Side-chain replacements in a minibinder against thiamine phosphate synthase

The surface that the binder covers is formed by exposed strands, their adjoining loops and one face of a helix in thiamine phosphate synthase from Ruminococcus sp., whose sequence here may represent a single domain. The 90-residue binder meets this surface with its own strands, loops and helix. All structures and outcomes below are computed, not measured, and each effect is judged at the predicted interface.

Target sequence: MKIDNKTLMLYAVTDRGCLQGISLEEAVEQAILGGVGVVQLREKNISEYELLKEAEKLLKVCHKYSVPLIINDDYEIALKCGADGVHVGIEDAPVSEIRQIAGKDFIIGATAKTV

Starting binder: GEVIPTRDPDEGADPNNPPVMTIQAARRLPDGRLGFDVARSFYLSRRDGEPWLRVTITYADGRPPEVETVPFSALAATIRAFKDDVERAN

Predicted structure:
């Protein structure tokens, strides 16, 4: 799955805000229906098992609408769950290594810096 | 491979009250890079048993952030309006 070449794209990053009984999947689906074209699952303080479970749920929602799902930081989890890509930090990103392992179609995102 | 720039989502964030989602408007610049100029952060709460969103709008140009409140049922429509506003502003 590839990122669209549109001149305007809405990019959503999930966070750990209180969901108030709403599932993250429901919030993400509504965001996609509103026009979000890329979703990043960002979780910092949960187990790998719980991250994989959430990623699997979000993948179903995102792919229902042909929207790519990006995993924050951990490319091995992204590959394990079948996500469309990974987002890495600029200074710690082994981009060439990720590309070699994940292939040409895998999306690699990075935090932008001016210098 | 394509590298997608994003704003650092932790910049300016309150770690004790994070949003459920932050949405950035990415625009393809003439040189082919993506640029981001405005973001919306969405916070869920309940009002009389119904889910509601507080939406904080943050601008890259440093103008004061704005806040809107809408029901959760309006999430998709709110995001569509955001997209339309960004498209119209340029």
């Amino acid at each position: 799955m590839k990122i669209d070449n549109k001149t305007l794209m809405l990019y959503a990053v999930t966070d750990r805000g209180c969901l108030q009984g709403i599932s993250l999947e429901e919030a993400v689906e509504q965001a996609i229906l509103g026009g979000v074209g890329v979703v990043q699952l960002r979780e910092k303080n949960i187990s790998e098992y719980e991250l994989l479970k959430e990623a699997e749920k979000l993948l179903k929602v995102c792919h229902k609408y042909s929207v790519p799902l990006i995993i924050n930081d951990d490319y091995e989890i992204a590959l394990k769950c079948g996500a469309d890509g990974v987002h890495v930090g600029i200074e710690d990103a082994p981009v060439s290594e990720i590309r070699q392992i994940a292939g040409k179609d895998f999306i690699i995102g990075a935090t932008a810096k001016t210098v | 491979g394509e590298v997608i720039p994003t704003r650092d989502p932790d910049e300016g964030a309150d770690p004790n009250n994070p949003p459920v989602m932050t949405i950035q408007a990415a625009r393809r610049l003439p040189d082919g890079r993506l640029g981001f100029d405005v973001a919306r952060s969405f916070y869920l709460s309940r009002r009389d048993g119904e889910p509601w969103l507080r939406v904080t709008i943050t601008y890259a140009d440093g103008r004061p952030p704005e806040v809107e409140t809408v029901p959760f049922s309006a999430l998709a429509a709110t995001i569509r309006a955001f997209k339309d506003d960004v498209e119209r502003a340029n």

Every replacement is made in the binder. Each design is built on and compared with the parent, the best design up to that point.

Design 1. P19K+I79V replaces Pro19, which meets target Asp15 and Gly17, and Ile79, which rests against target Ala31 and Gly34. The pair is predicted to be neutral and is not kept. Lys19 gains a salt bridge to Asp15 but loses the backbone hydrogen bond to Gly17. Val79 retains the isoleucine's partners, suggesting that a smaller hydrophobic group suffices.

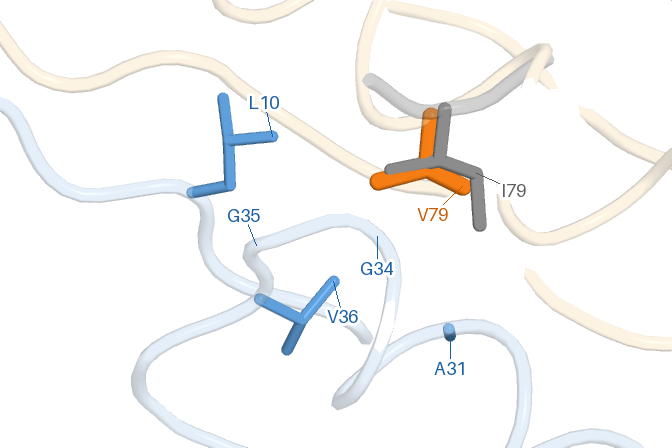
I79V near target Ala31, Gly34 and Val36, with the old side chain gray, the new one orange and target residues blue. Throughout, dashed lines are the polar contacts of just the one model drawn; some don't hold up in repeat predictions, and the text doesn't count them.

Design 2. In E2K+P18Q+L34T, the outgoing Glu2 grazes target Arg99 and Ile108, Pro18 contacts target Gly17, and Leu34 skims target Met9. The predicted effect is neutral, leaving the parent in place. Lys2 picks up target Ile3 and a backbone hydrogen bond to Ile108, while Gln18 and Thr34 make little contact. Gains and losses may cancel.

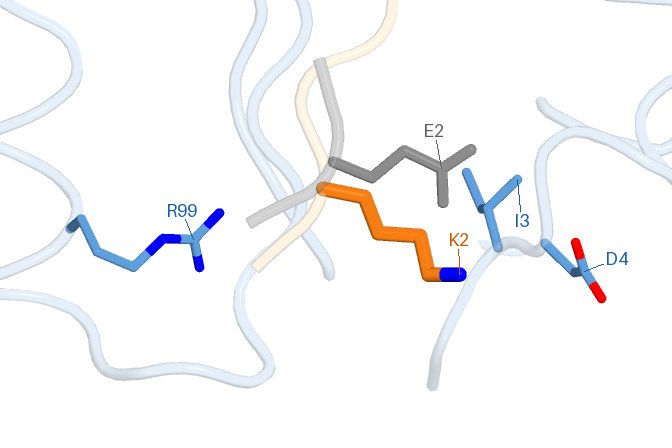
E2K beside target Ile3, Asp4 and Arg99.

Design 3. V20I enlarges a valine that lies against target Gly17 and Leu19 and pairs its backbone with target Asp15. This is predicted to be neutral and is set aside. Isoleucine makes the same contacts, so its extra carbon appears to add nothing.

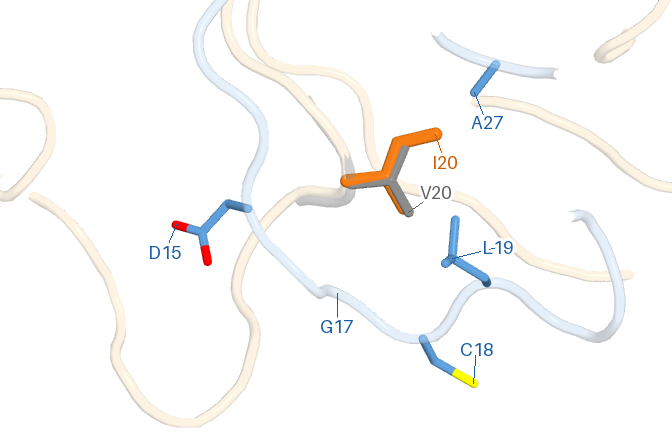
V20I with target Asp15, Gly17 and Leu19.

Design 4. I4W+D10R alters Ile4, which touches target Ile107 and pairs with the backbone of target Ala110, and Asp10, which forms a salt bridge with target Arg42. Together they are predicted to be neutral, and neither is retained. Trp4 reaches target Ile3, Met9 and Tyr11 and adds backbone pairing with Ile108. Arg10 bridges to target Asp15 but sits near the like charge of Arg42, possibly offsetting the gain.

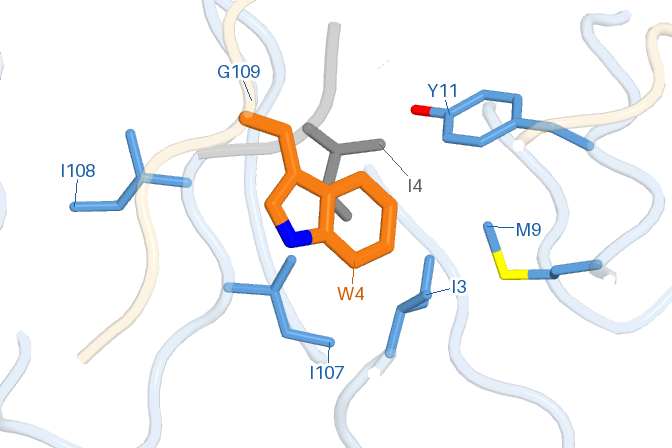
I4W among target Ile3, Met9, Tyr11 and Ile107.

Design 5. R27Y+R80F removes Arg27, which only brushes target Thr7 and Leu8, and Arg80, whose side chain hydrogen-bonds to the backbone of target Leu33. The prediction is neutral, and the parent stands. Tyr27 stays peripheral. Phe80 loses the Leu33 bond but keeps a backbone bond to target Gly34, so the arginine side chain seems dispensable.

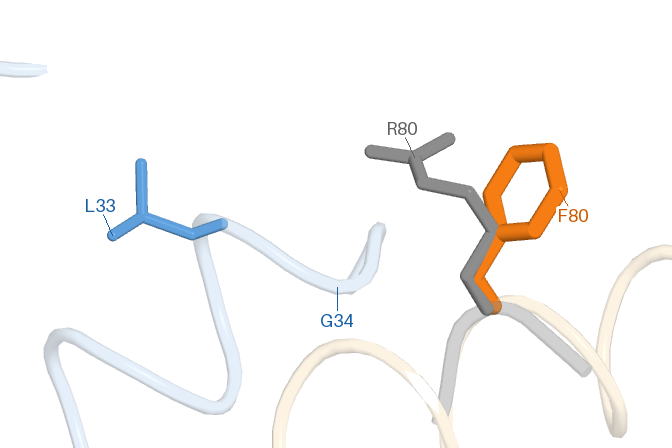
R80F next to target Leu33 and Gly34.

Design 6. P5L replaces a strand proline that touches target Ala112. It is predicted to be beneficial, and this design becomes the parent. Leu5 lies against target Ala110 instead, and binder Ile4 gains target Leu8. Proline suits strands poorly, so leucine may let this segment settle better, although the contacts alone do not establish why.

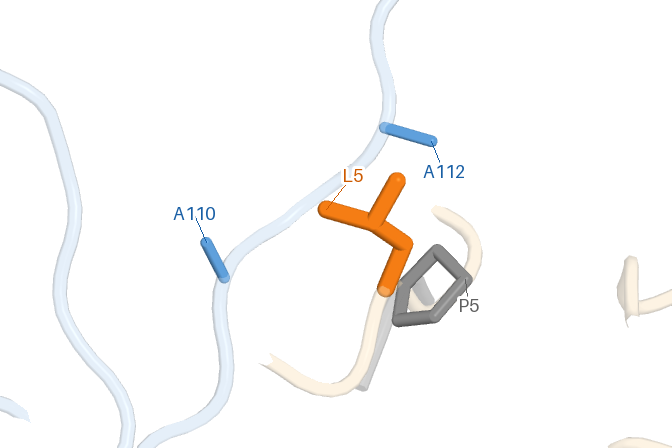
P5L with target Ala110 and Ala112.

Design 7. E2R+F72Y+F82W changes Glu2, loosely near target Arg99; Phe72, against target Ile22, Glu26, Ala27 and Gln30; and Phe82, against target Leu10. The combination is predicted to be beneficial, and all three are carried forward. Arg2 hydrogen-bonds to target Asn5 and, through its backbone, to Arg99. Tyr72 keeps only Ile22, and Trp82 stays on Leu10. The new polar bonds may help, but no replacement is isolated.

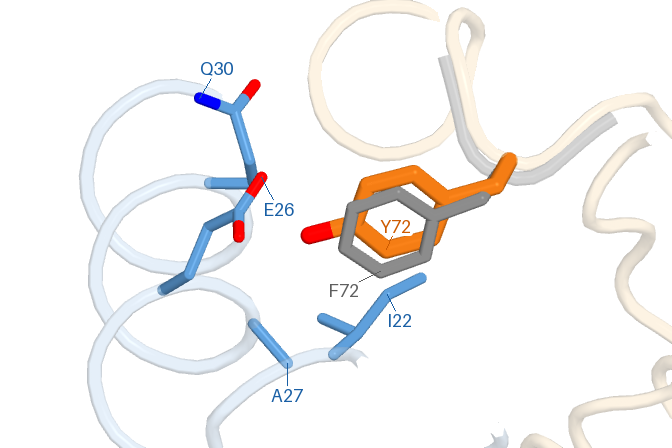
F72Y with target Ile22, Glu26, Ala27 and Gln30.

Design 8. G35R+L44F replaces Gly35, which has no consistent target partner, and Leu44, which sits against target Leu19, Gln20 and Ile22. A beneficial effect is predicted, and both enter the parent. Phe44 keeps those partners and extends to target Ala27, while Arg35 stays off the target. Fuller coverage of this largely hydrophobic patch is the likelier cause, though an indirect contribution from Arg35 remains possible.

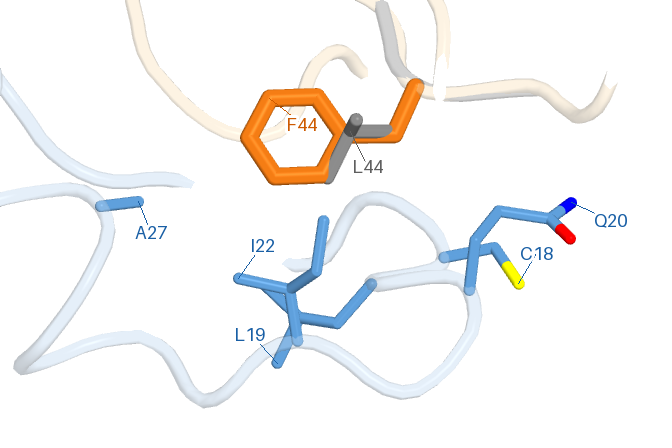
L44F against target Leu19, Gln20, Ile22 and Ala27.

Design 9. V20S+F44L+Y72L shrinks Val20 (on target Gly17 and Leu19), Phe44 (on target Leu19, Gln20, Ile22 and Ala27) and Tyr72 (on Ile22, and in this parent hydrogen-bonded to target Glu26). The set is predicted to be deleterious and is dropped. Ser20 gains a hydrogen bond to the backbone of target Cys18, but Leu44 touches only Cys18 and Gln20, and Leu72 loses the Glu26 bond. Thinner packing around Leu19 and Ile22 probably outweighs the new bond.

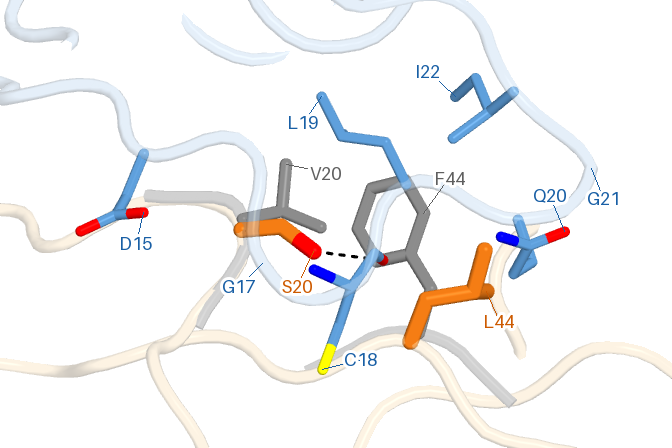
V20S and F44L along the target loop from Asp15 to Ile22.

Design 10. R28K exchanges an arginine that makes only glancing contact with target Asn5. It is predicted to be neutral and is not adopted. Lysine is equally marginal, as expected for a conservative change at the rim.

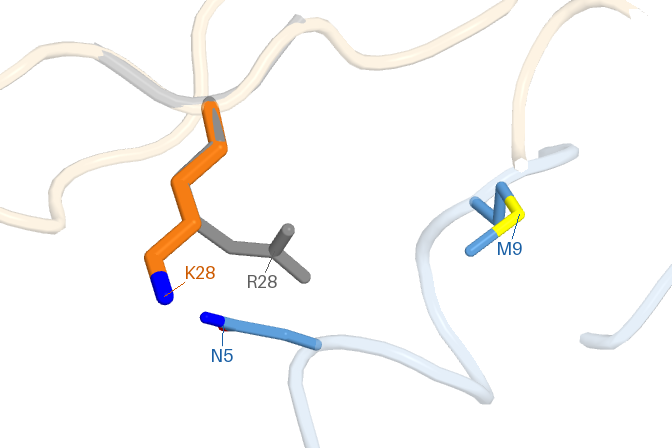
R28K near target Asn5 and Met9.

Design 11. Y72Q replaces the tyrosine that covers target Ile22 and hydrogen-bonds to Glu26. The change is predicted to be strongly deleterious and is discarded. The binder can no longer be placed reliably, so new contacts cannot be read. Glutamine can form hydrogen bonds but lacks the ring's broad nonpolar face, which may be what this site needs.

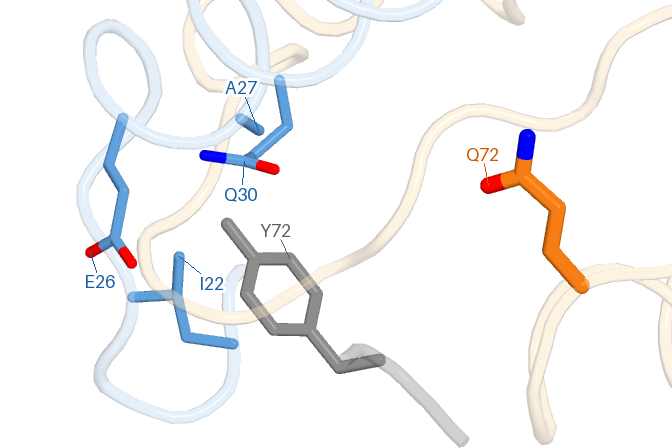
Y72Q laid onto the parent's pose, with target Ile22, Glu26, Ala27 and Gln30.

Design 12. I79S+R80K alters Ile79, seated on target Ala31 and Gly34, and Arg80, bonded to the backbones of target Leu33 and Gly34. The predicted effect is strongly deleterious, and the parent is kept. No trustworthy binding arrangement emerges. Because Val79 and Phe80 are each tolerated in earlier designs, suspicion falls on the small, polar Ser79, though it is not tested alone.

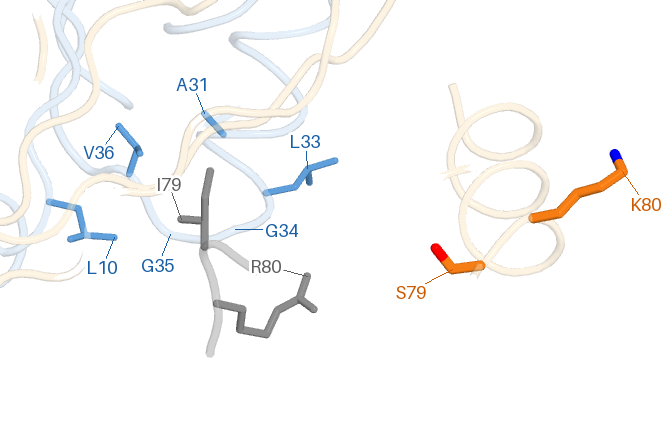
I79S and R80K laid onto the parent's pose, with target Ala31, Leu33, Gly34 and Val36.

Design 13. Y72A cuts the tyrosine on target Ile22 and Glu26 back to a methyl group. This is predicted to be strongly deleterious and is not retained. Ala72 makes no lasting target contact, and distant contacts also shift. Taken with the glutamine and leucine designs, this suggests a need for hydrophobic bulk, preferably aromatic.

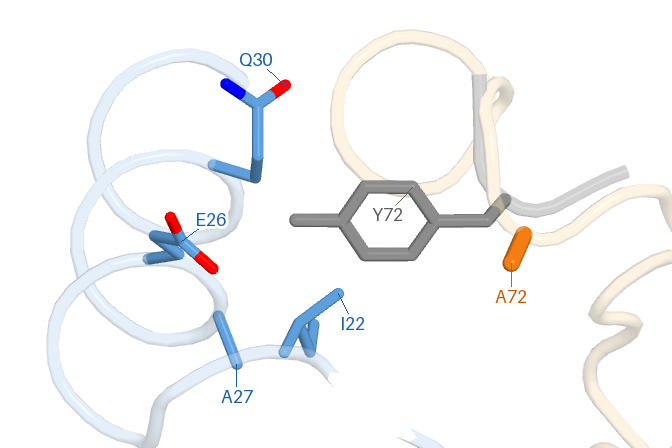
Y72A facing target Ile22, Glu26, Ala27 and Gln30.

Design 14. I23V shortens an isoleucine nestled among target Leu10, Ala12 and Val36. A neutral outcome is predicted, so Ile23 stays. Valine keeps all these partners and binder Ile79 now reaches Val36, perhaps making up the lost volume.

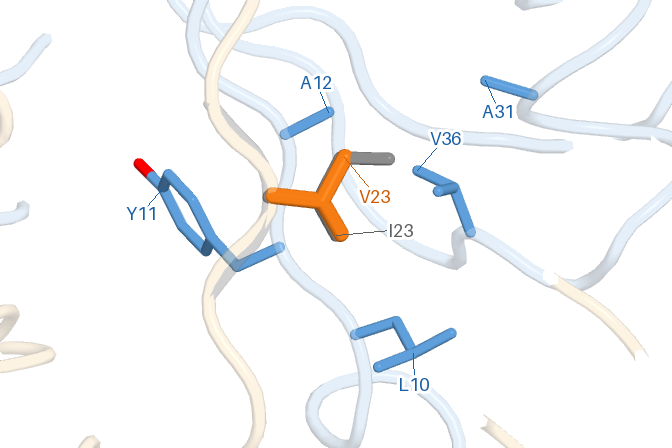
I23V among target Leu10, Ala12 and Val36.

Design 15. P9F+I23F puts rings in place of Pro9, which touches target Val13 and Arg42, and Ile23, which touches target Leu10, Ala12 and Val36. The pair is predicted to be strongly deleterious and is abandoned. Phe9 leaves the target, and neighboring Asp10 loses its salt bridge to Arg42. Phe23 trades Leu10 for target Ala31. A disturbed binder loop, crowding at position 23, or both could be responsible.

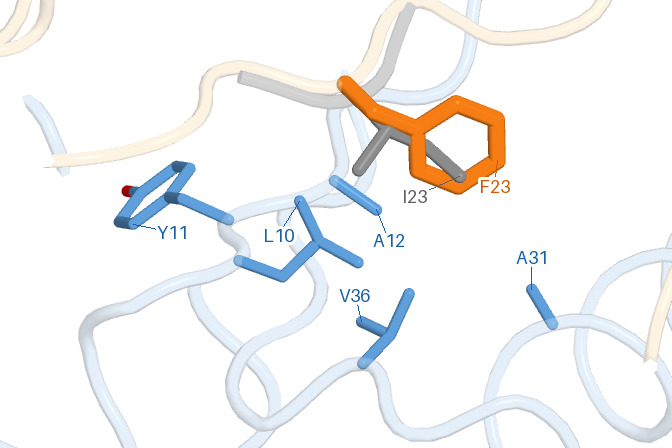
I23F with target Leu10, Ala12, Ala31 and Val36.

Design 16. R46N+W82H+V86L replaces Arg46, which lies along target Gln20 and bonds to its backbone; Trp82, on target Leu10; and Val86, scarcely reaching target Met9 and Leu10. The outcome is predicted to be deleterious, and none is kept. Asn46 only skims Gln20 and His82 loses Leu10, while Leu86 gains target Leu8. The shorter side chains at 46 and 82 probably give up more than the leucine adds.

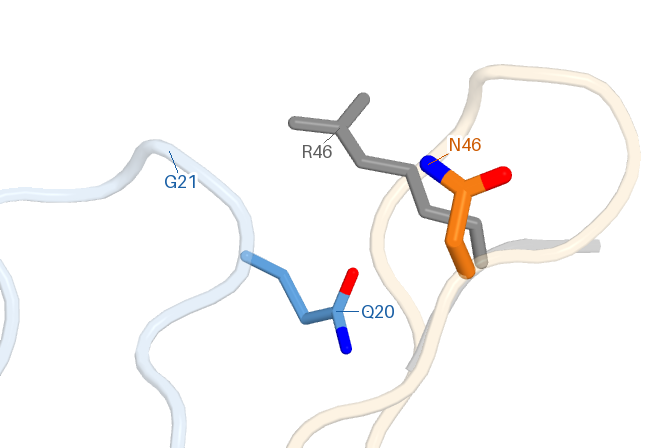
R46N beside target Gln20 and Gly21.

Design 17. F36L+S45A changes Phe36, which in this parent contacts target Tyr11, and Ser45, at the fringe of target Gln20. A deleterious effect is predicted, leaving the parent unchanged. Leu36 no longer holds the target, whereas Ala45 remains marginal. Loss of the contact between aromatic rings is the more plausible explanation.

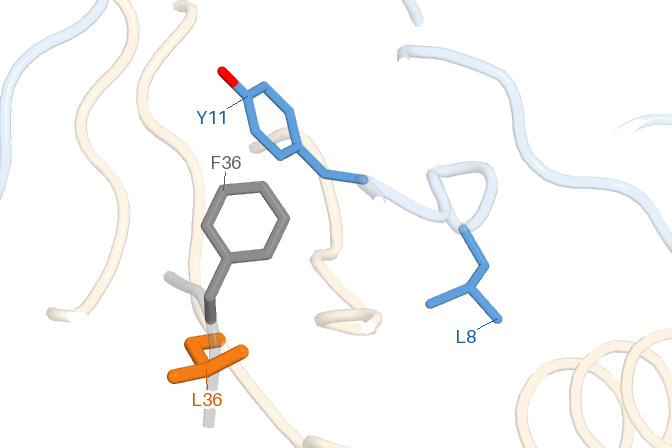
F36L near target Leu8 and Tyr11.

Design 18. L5M+I23E+F44L replaces Leu5 (on target Ala110), Ile23 (among target Leu10, Ala12 and Val36) and Phe44 (on target Leu19, Gln20, Ile22 and Ala27). These are predicted to be strongly deleterious together and are not adopted. Met5 adds target Ala112, but Glu23 hardly engages its neighbors, and Leu44 loses Gln20 and Ala27. A charge in the nonpolar pocket at position 23 is the likeliest main cost, perhaps compounded by the smaller residue at 44.

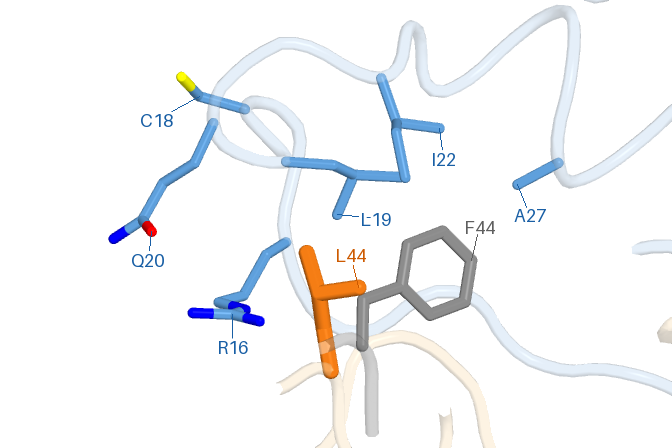
F44L with target Leu19, Gln20, Ile22 and Ala27.

The best design overall is design 8, which carries E2R+P5L+G35R+L44F+F72Y+F82W. Its interface is confidently modelled and is predicted to be far better than that of the starting binder.

Final binder: GRVILTRDPDEGADPNNPPVMTIQAARRLPDGRLRFDVARSFYFSRRDGEPWLRVTITYADGRPPEVETVPYSALAATIRAWKDDVERAN

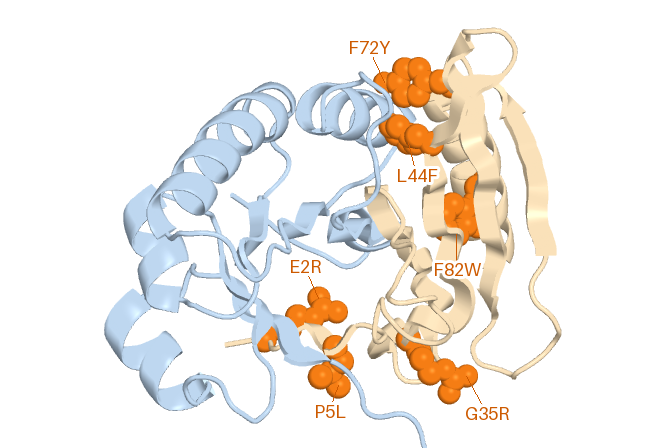
The whole final complex, with the target pale blue, the binder pale orange and the side chains that differ from the start as orange spheres.

Against this target, the predictions favor backbone pairing reinforced by well-fitted hydrophobic side chains. Binder residues 4 to 6 run along target Ile108 to Ala112, with leucine preferred over proline at 5. Binder residues 19 to 26 pair with the target backbone from Met9 to Gly17.

The clearest side-chain preference is for an aromatic residue at binder position 72, over target Ile22. Designs with combined replacements also favor Phe44 near target Leu19 and Ile22, Phe36 on target Tyr11, a large aromatic at 82 on target Leu10, and Arg46 along target Gln20. Isoleucine or valine suits position 23, in the pocket of target Leu10, Ala12 and Val36, and position 79, on target Ala31 and Gly34. Arg2 at target Asn5, and Pro9 and Asp10 at target Arg42, supply contacts at the edges, while positions 27, 28 and 80 appear more permissive.

The predictions argue most firmly against a small or polar aliphatic residue at 72. Less certainly, because these changes come with others, they disfavor serine at 79, a charge or ring at 23, phenylalanine at 9, and smaller side chains at 36, 44, 46 and 82.